# Antibody Fv against the PTS lactose/cellobiose IIA subunit

## The starting design and how it sat

The target was the IIA subunit of a lactose/cellobiose PTS transporter from the Terrabacteria group, part of the system that couples bacterial sugar uptake to phosphorylation. The binder was an antibody Fv, with a heavy chain (HC) and a light chain (LC). Read every binding effect here as a prediction drawn from modelled structures; nothing was measured. Residues are numbered sequentially along each chain.

Target sequence: MTDEEMELTCFSLITAAGAAKSLYMQAAQEASNGNFDAAEKCIKDADEALIKGHAPHTEMIQKEAAGEHTPISILLVHAEDQMVSTETFKVMAQQAIALYRRIHALEAKLGEDGSPC

Starting design: VH: DVQLQESGPSLVKPSQTLSLTCSVTGDSISGGYWSWIRKFPGNRLEYMGYVSFADRTYYNPSLKSRISITRDTSKNQYYLDLNSVTTEDTATYYCANLENGYWGQGTLVTVSA VL: DIVLTQSPATLSVTPGNSVSLSCRASQSIGIYLHWYQQKSHESPRLLIKYASIRESGIPSRFRGRGRGTRFRLSINSVETEDFGMYFCQQLYIPLLTFGGGTKLEIK

Structure prediction before any mutation:
């Protein structure tokens, strides 16, 4: 793998992770505003954004399985860290959606001057 | 509250090196992509390149023979050096983290004899 | 290189009316497109990231749509503060590129 190929691969991984994280955070924000259909769409769009990183990541795994060793660098480790961290953002966004659904349902039952705990 | 601020000379003579500093506050430059962009008279924007994690760089091929982008993470600063400038390098120069939309205020550099 | 073509080059509008700006990419870039506003003597201001996500503090009258090669920025009920230049920018590959801009001006 050339230095340019490594740079393109890491750029693809990092930008795909960045897009997905932004969309997962947007999902939590939409849910906080009561916009649950929009929140679920953000989750779906975030999952789709991660596809950009899938092909170059799969290529690295296939080369390693075929006996070609990818040089390890701090940039590559950082890029892999960013991709792995998107799963954490996804889980947190899904939990936030679930919690906001419960909060908004309770608020509807209690009205504004009967705040839920 | 991420802020980027360009500093450096506003006038450079042809054939000299244009050197600029970007000072970043509110975020660390150790991760992400830290870029230089220039805007020519007539409003055309040109991406010049970036420095990223582990001092990896990418340069616009049209500039590759004369551009260098470096960083100092202990000062949270990154730098542009553009060698052998001509009057065609007159532009407003911006530092930016484009993936998050952070831009400096821009600094006009005039290349004139 | 990924070329971004913006149209129209200039768009004249009376405040209160709605407009739509176009950005077309020379190849598919997924959702990896940002929209910027730049007023005279100011730095670009990020409006929309990843084709459709409004940046914090951007009024809801700004909406981004599109994917692949065709993208639009809509401004409902244009206000006087909205006049200026609008650029699209792709971040699909490391050689980032910008559109030529659309000038939004008062009719």
């Amino acid at each position: 793998m050339t230095d340019e190929e490594m740079e393109l691969t890491c750029f693809s991984l990092i930008t795909a992770a960045g897009a997905a994280k932004s969309l997962y955070m947007q999902a939590a924000q939409e849910a906080s505003n009561g916009n649950f259909d929009a929140a679920e769409k953000c989750i779906k769009d975030a999952d789709e954004a991660l596809i950009k990183g899938h092909a170059p990541h799969t290529e690295m795994i296939q080369k390693e399985a075929a006996g070609e060793h990818t040089p390890i660098s701090i940039l590559l480790v950082h890029a892999e860290d960013q991709m792995v961290s998107t799963e954490t953002f996804k889980v947190m966004a899904q939990q936030a959606i679930a919690l906001y659904r419960r909060i908004h349902a309770l608020e509807a039952k209690l009205g504004e001057d009967g705040s839920p705990c | 509250d991420v802020q980027l601020q360009e500093s450096g000379p506003s006038l450079v003579k042809p054939s000299q090196t244009l050197s600029l500093t970007c000072s970043v506050t509110g975020d660390s430059i150790s991760g992400g992509y830290w870029s230089w962009i220039r805007k020519f008279p007539g409003n055309r924007l040109e991406y010049m390149g970036y420095v990223s994690f582990a001092d990896r760089t990418y340069y616009n091929p049209s500039l590759k023979s004369r551009i260098s982008i470096t960083r100092d993470t202990s000062k949270n600063q990154y730098y542009l050096d553009l060698n052998s400038v001509t009057t065609e390098d007159t532009a407003t120069y911006y530092c930016a983290n484009l993936e998050n939309g952070y831009w400096g205020q821009g600094t006009l550099v005039t290349v004139s004899a | 290189d990924i070329v971004l073509t913006q149209s129209p080059a200039t768009l004249s509008v009376t405040p209160g009316n709605s407009v739509s700006l176009s950005c077309r990419a020379s190849q598919s870039i997924g959702i990896y497109l940002h929209w910027y506003q730049q007023k005279s003597h100011e730095s670009p201001r990020l409006l929309i990231k990843y084709a459709s996500i409004r940046e914090s503090g951007i009024p809801s009258r700004f909406r981004g749509r599109g994917r692949g090669t065709r993208f639009r920025l809509s401004i409902n009920s244009v206000e006087t503060e909205d006049f200026g230049m609008y650029f699209c920018q792709q971040l699909y590959i490391p050689l980032l590129t910008f559109g030529g801009g659309t000038k939004l001006e008062i009719k």

The modelled site was mostly helical, with target K52 and S73 in loops. HC Y33 lay against target F11 and I14, and HC F53 covered I74, L75 and H78. HC Y50 contacted E7 and hydrogen-bonded to it. HC R56 formed a salt bridge with E7, hydrogen-bonded to the backbone of D3 and rested on L75.

On the light chain, Y32 sat among T15, A16, A19 and K52, and its side chain hydrogen-bonded to the backbone of A49. Y50 covered G18, A19 and S22, while I53 met S22 and L23. Y92 stacked on K52 and bonded to it through its own backbone, and P94 touched L8 and F11. R67 paired with D45 and E48, although K41, of like charge, was close by.

## CDR-H1 and CDR-H2 over F11, I14 and L75

The first design combined HC G32A, HC Y33R and LC K49W. G32 had no steady target contact, Y33 lay on target F11 and I14, and K49 only grazed S22. When it came to these three mutations together, binding to the target was predicted to get much worse, so the starting design stayed the best so far. The model gave no trustworthy placement for the new side chains. A charged arginine facing greasy F11 and I14 is a plausible problem, but the three effects can't be separated.

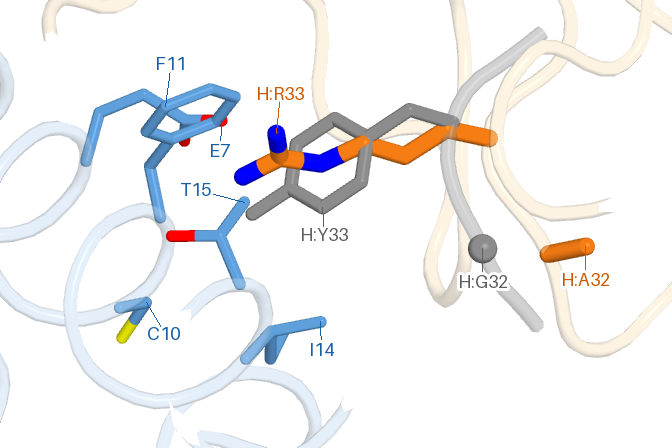
HC Y33R and G32A near target E7, C10, F11, I14 and T15, with old side chains in gray, new ones in orange and target residues in blue. Here and below, any dashes link polar atoms that lie close in one sampled model; the text goes by what most predictions agree on, which may be fewer bonds.

The next design carried HC F53W alone, replacing a phenylalanine that covered target I74, L75 and H78. Given F53W, the variant was expected to roughly equal the best design so far, which was kept unchanged. W53 held L75 and H78 and touched I14 instead of I74. One large aromatic had probably done much the same job as the other.

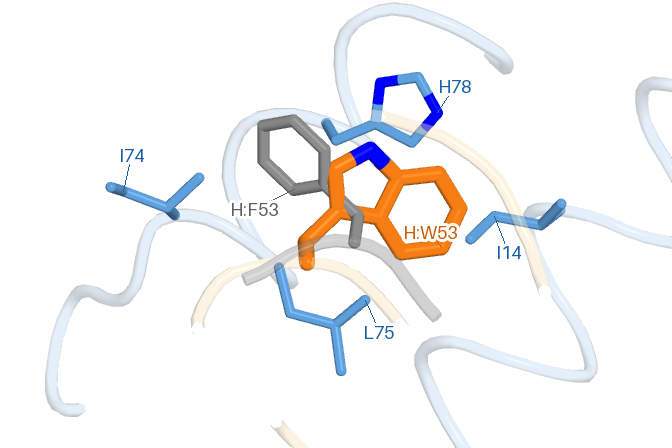
HC F53W beside target I14, I74, L75 and H78.

## CDR-L1 at T15 to A19, and CDR-H2 again

LC Y32F removed a single hydroxyl, the group that hydrogen-bonded to the backbone of target A49. The ring itself rested on T15, A16, A19 and K52. LC Y32F: a better binder, by prediction, and it was carried forward. F32 kept all four packing contacts and lost only the hydrogen bond. Burying a polar hydroxyl has a cost, which may have outweighed what the bond returned.

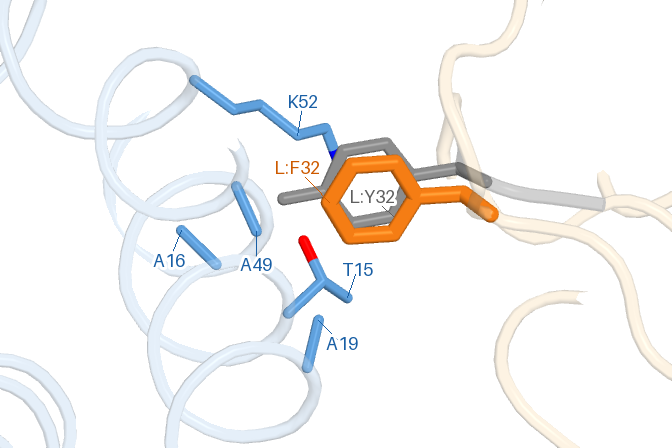
LC Y32F beside target T15, A16, A19, A49 and K52.

HC F53W was then tried again, now with LC F32 in place. F53 still covered target I74, L75 and H78. The interaction between the target and the F53W variant was modelled as essentially unaffected, and the best design so far kept its phenylalanine. W53 again met I14, L75 and H78, consistent with the two aromatics being interchangeable here.

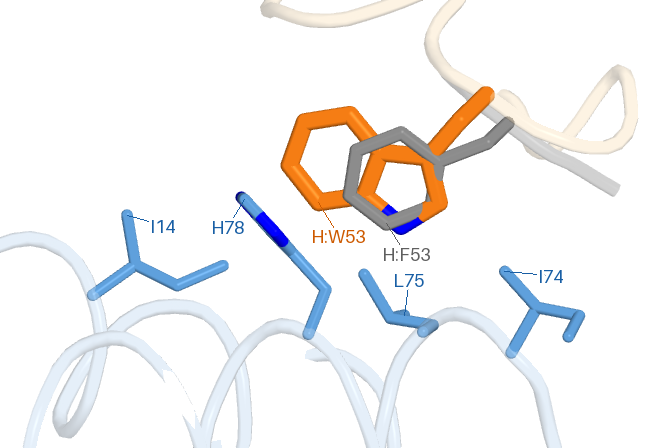
HC F53W, on the LC F32 background, beside target I14, I74, L75 and H78.

Another design joined HC Y33L, HC F53V and LC F32Y, the last restoring the original tyrosine. Beforehand, Y33 touched target I14, F53 covered I74, L75 and H78, and F32 sat on T15, A16, A19 and K52. What the trio did to predicted binding was leave it about as it was, and none of it was adopted. L33 reached both F11 and I14, but V53 kept only H78 and Y32 only T15 and A19. Elsewhere, HC Y50 and LC L96 packed against F11, and HC R56 paired with D3. These gains may have offset the losses.

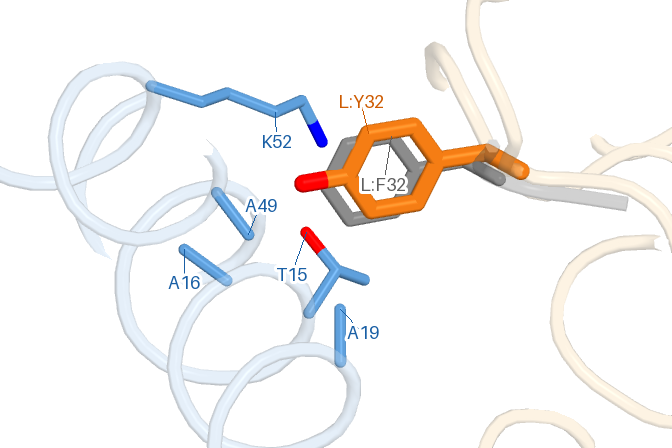
LC F32Y beside target T15, A16, A19, A49 and K52.

## HC Y50 at E7, LC Y50 at the G18 to S22 helix

The next design held HC Y50L, LC Y50F and LC P94F. HC Y50 contacted target E7 and hydrogen-bonded to it, LC Y50 covered G18, A19 and S22, and P94 touched L8 and F11. With these mutations, binding to the target was predicted to get worse, and the best design so far stood. Both light-chain replacements kept their predecessors' contacts, whereas HC L50 had no steady one. HC S52 picked up a hydrogen bond to E7, but HC R56 no longer packed on L75. Leucine can't hydrogen-bond through its side chain, which may have contributed, though the mutations weren't tested apart.

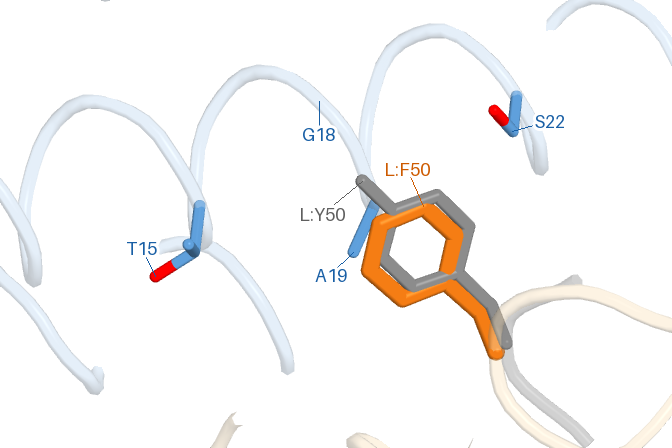
LC Y50F beside target T15, G18, A19 and S22.

LC Y50R came next, on its own, at the tyrosine lying over target G18, A19 and S22. Given Y50R, the variant was expected to fall far short of the best design so far, which kept Y50. No reliable pose emerged for R50. The likely reason is that a flexible, charged side chain replaced an aromatic ring over small, uncharged residues.

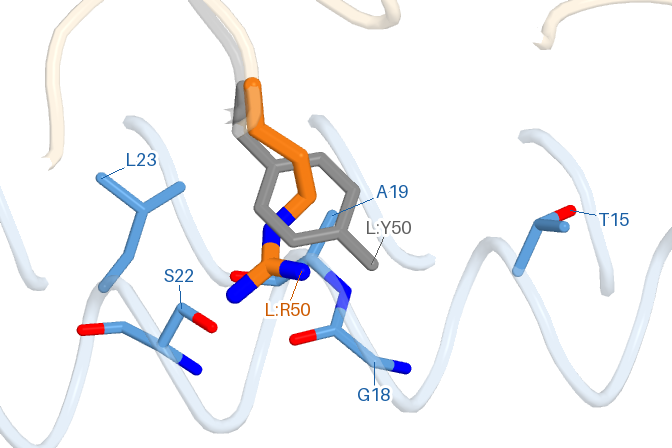
LC Y50R, laid onto the earlier pose, beside target T15, G18, A19, S22 and L23.

Three mutations followed together: HC F53P, LC Y50L and LC P94E. The old residues covered target I74, L75 and H78 (F53), G18, A19 and S22 (Y50), and L8 and F11 (P94). HC F53P with LC Y50L and P94E: a much worse binder in the model, and not kept. None of the new residues was placed with confidence. Two aromatic surfaces were lost and an acid was set against greasy L8 and F11, but the share of each is unknown.

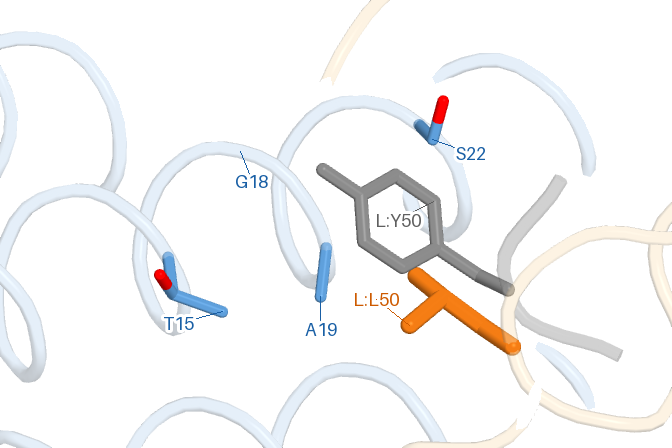
LC Y50L beside target T15, G18, A19 and S22.

## HC Y50 alone, then the tip of CDR-L3

HC Y50D put an acid where the tyrosine had packed against target E7 and hydrogen-bonded to it. The interaction between the target and the Y50D variant was predicted to suffer, so Y50 remained. D50 made no steady contact, although LC L96 now packed on F11. Two acids facing each other would be expected to repel.

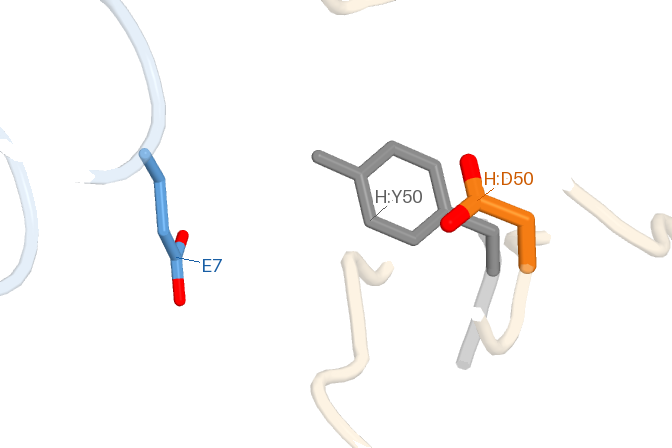
HC Y50D beside target E7.

The following design changed LC I31P, L91Y and P94S. I31 brushed target A19, L23 and A49, L91 made light contact with F11, T15 and K52, and P94 packed on L8 and F11. What these mutations did to predicted binding was weaken it greatly, and the best design so far was unchanged. The modelled complex was too uncertain to show new contacts, so the contacts don't say which mutation mattered most.

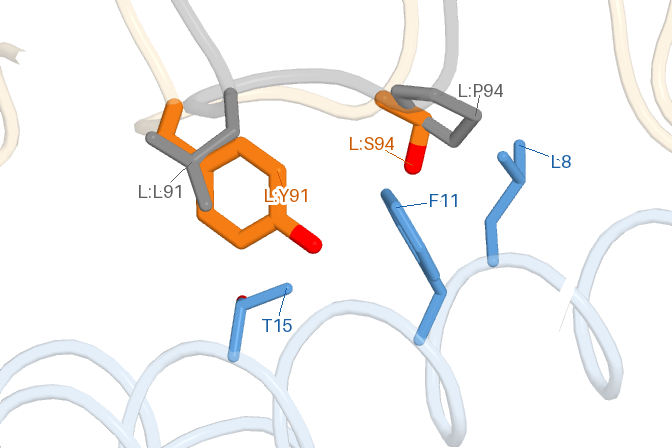
LC P94S and L91Y beside target L8, F11 and T15.

## LC I53 at S22, L23 and Q26

LC I53V trimmed a side chain that rested on target S22 and L23. With I53V, binding to the target was predicted to stay about where it was, and isoleucine was retained. V53 kept both contacts and added Q26. Valine is only slightly smaller and just as greasy, which probably explains the tie.

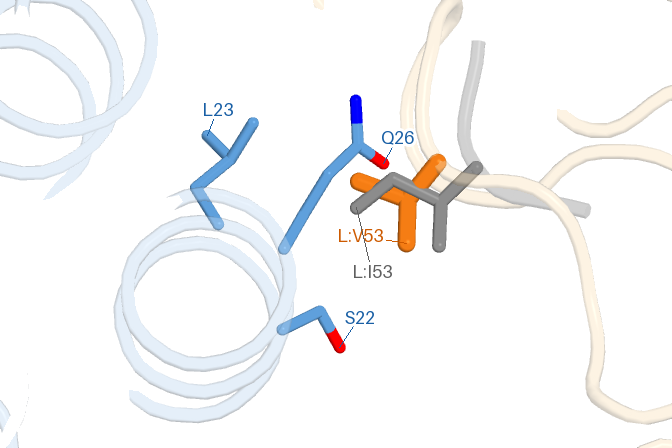
LC I53V beside target S22, L23 and Q26.

LC I53S changed the same residue, with its contacts to target S22 and L23, into a small polar one. Given I53S, the variant was expected to fall short of the best design so far, and it was dropped. S53 hydrogen-bonded to Q26 but no longer packed on S22 or L23. The new bond apparently didn't repay the lost hydrophobic surface.

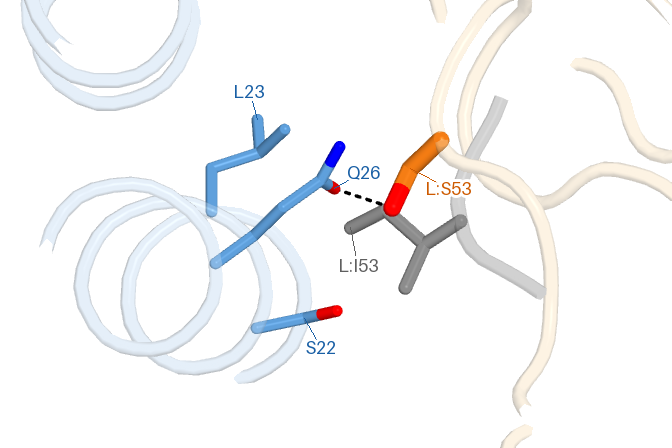
LC I53S beside target S22, L23 and Q26.

LC I53G removed the side chain from that position altogether, and with it the surface that met target S22 and L23. LC I53G: a worse binder, as computed, and I53 stayed. G53 made only slight contact with S22 and Q26. LC I31 shifted onto L23, which evidently didn't fill the gap.

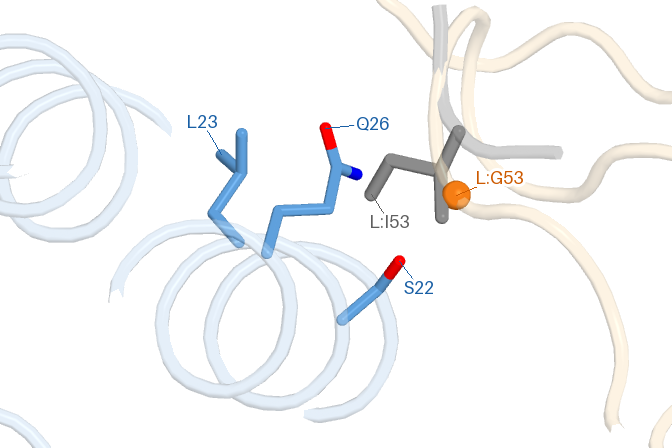
LC I53G beside target S22, L23 and Q26.

## CDR-L3 at K52, CDR-H2 at E7 and L75

The next design brought together HC S52N, LC Y92D and LC I93T. S52 skimmed target E7 and L75, Y92 packed on K52 and bonded to it through its backbone, and I93 barely met F11. The interaction between the target and this variant was predicted to benefit, and all three mutations were carried forward. D92 kept the backbone hydrogen bond and added a salt bridge to K52, while N52 and T93 touched the target as lightly as before. HC A54 also came to rest on L75. The new charge pairing is the likeliest contributor, but no variant isolated it.

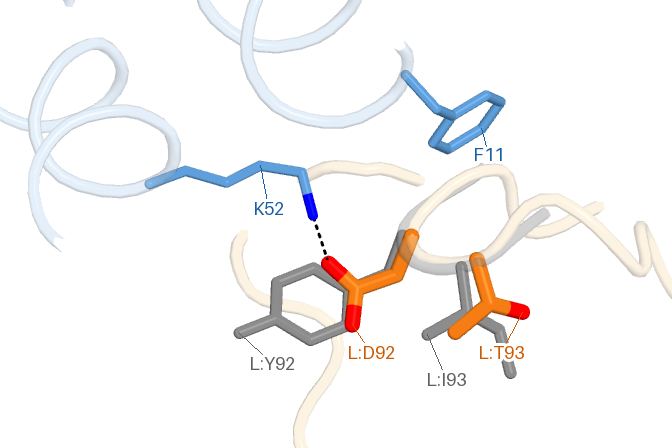
LC Y92D and I93T beside target F11 and K52.

HC F53Q, HC R56K and LC L91I were then made together. By now F53 covered target I14, I74, L75 and H78, R56 packed on E7 and L75 with a salt bridge to E7, and L91 lightly touched F11 and T15. What the three did to predicted binding was weaken it, and none was kept. Q53 held only L75 and H78, K56 paired with D3 instead of E7, and I91 behaved like L91. Polar glutamine is a poorer match for a greasy patch, though the lysine may have mattered as well.

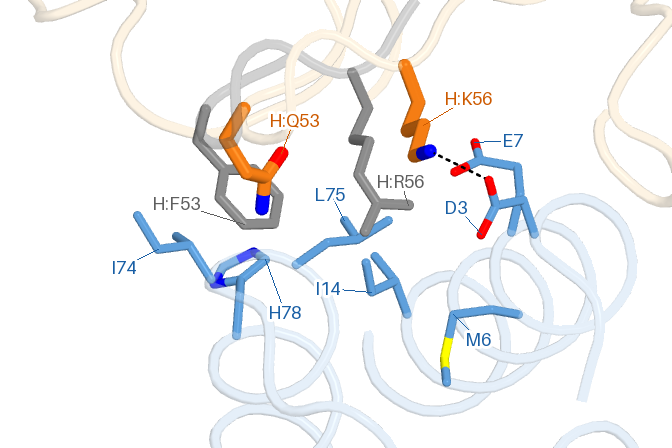
HC F53Q and R56K beside target D3, M6, E7, I14, I74, L75 and H78.

## LC L96 at F11, and the rim around A19

LC L96M changed a leucine that only just reached target F11. With L96M, binding to the target was predicted to get better, and methionine was carried forward. M96 packed firmly on F11. Its longer, flexible and still hydrophobic side chain probably made that possible.

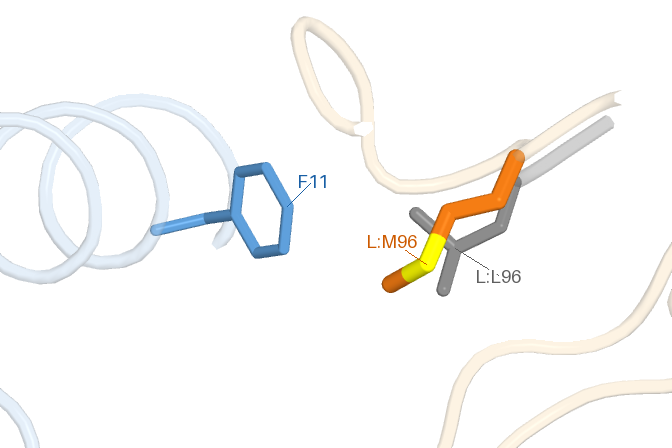
LC L96M beside target F11.

LC I31Y enlarged a residue that lightly touched target A19, L23 and A49. Given I31Y, the variant was expected to fall far short of the best design so far, which kept isoleucine. Y31 packed on D45 and A49, and HC Y50 gained a hydrogen bond to E7, while HC R56 stopped packing on E7. These contacts don't account for so large a drop.

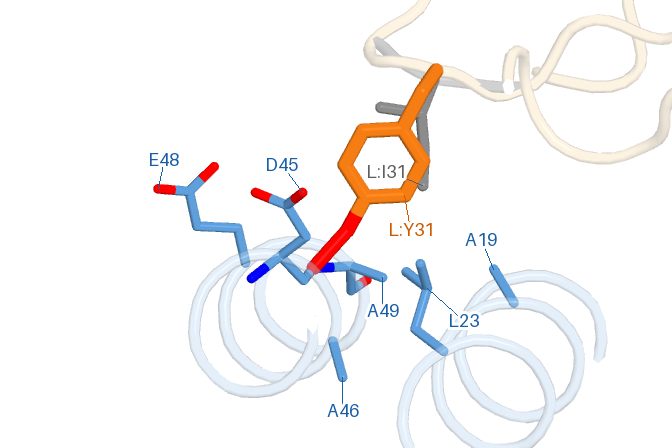
LC I31Y beside target A19, L23, D45, A46, E48 and A49.

Another design combined HC A54S, LC K49L and LC Y50F. A54 packed on target I74 and L75, K49 grazed S22, and Y50 covered G18, A19 and S22. HC A54S with LC K49L and Y50F: a much worse binder, by prediction, and not adopted. S54 kept only L75, L49 made no steady contact, and F50 matched its predecessor. HC N52 gained a hydrogen bond to E7 and LC I53 reached Q26, but LC D92 lost its backbone bond to K52. That loss may have hurt, but its cause can't be assigned to one mutation.

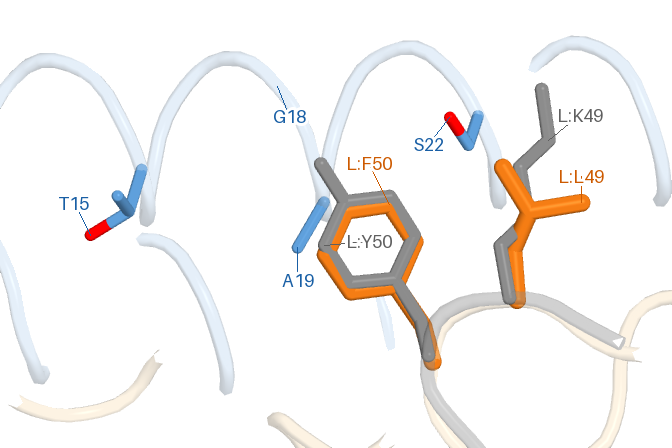
LC Y50F and K49L beside target T15, G18, A19 and S22.

## The final design

The overall best was the design with LC Y32F, HC S52N, LC Y92D, LC I93T and LC L96M. It was predicted to bind far better than the starting design, with a confidently modelled interface.

Final design: VH: DVQLQESGPSLVKPSQTLSLTCSVTGDSISGGYWSWIRKFPGNRLEYMGYVNFADRTYYNPSLKSRISITRDTSKNQYYLDLNSVTTEDTATYYCANLENGYWGQGTLVTVSA VL: DIVLTQSPATLSVTPGNSVSLSCRASQSIGIFLHWYQQKSHESPRLLIKYASIRESGIPSRFRGRGRGTRFRLSINSVETEDFGMYFCQQLDTPLMTFGGGTKLEIK

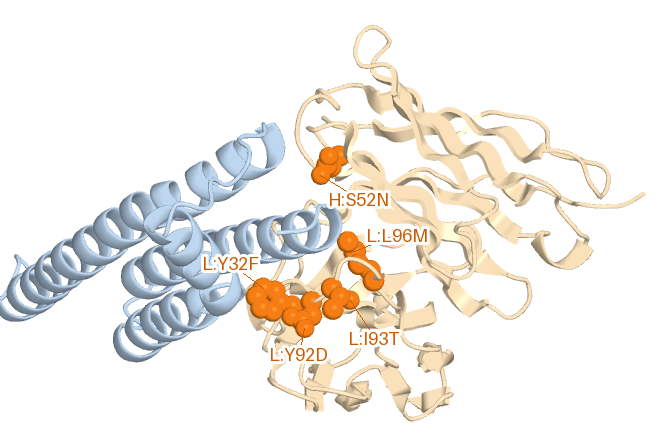
The whole final complex, with the target in pale blue, the binder in pale orange and the side chains that differ from the start as orange spheres.

## What this target wants from a binder

The predictions favor a hydrophobic core edged by matched charges. At HC 53, facing target I74, L75 and H78, phenylalanine and tryptophan were equivalent. Valine was tolerated within a combination, while the combinations with proline or glutamine lost ground. HC 33 suits a residue that can pack on F11 and I14: tyrosine served throughout and leucine passed in company, but arginine appeared only in a failing trio.

LC 32 favors phenylalanine over T15, A16 and A19. The tyrosine there was weaker in the direct comparison, though a combination restoring it broke even. LC 53 needs a branched hydrophobic side chain against S22 and L23, since valine matched isoleucine while serine and glycine did not. LC 96 favors methionine against F11.

LC Y50 is best left alone over G18, A19 and S22. Arginine was clearly disfavored, and phenylalanine and leucine occurred only in losing combinations. LC I31 is also best kept, as tyrosine was costly there for reasons the contacts don't reveal. LC P94 was never bettered, but its replacements always came with other mutations.

Charge should complement the target. An acid at LC 92 is favored beside K52, with the caution that it arrived with two other mutations. An acid at HC 50, near E7, is disfavored, and tyrosine remains the safer choice even though the final interface shows no direct contact for it. HC R56 pairs with E7 and is worth keeping, although lysine was tried only in company. LC R67, facing D45 and E48, was never varied, so its importance remains an inference from its salt bridges.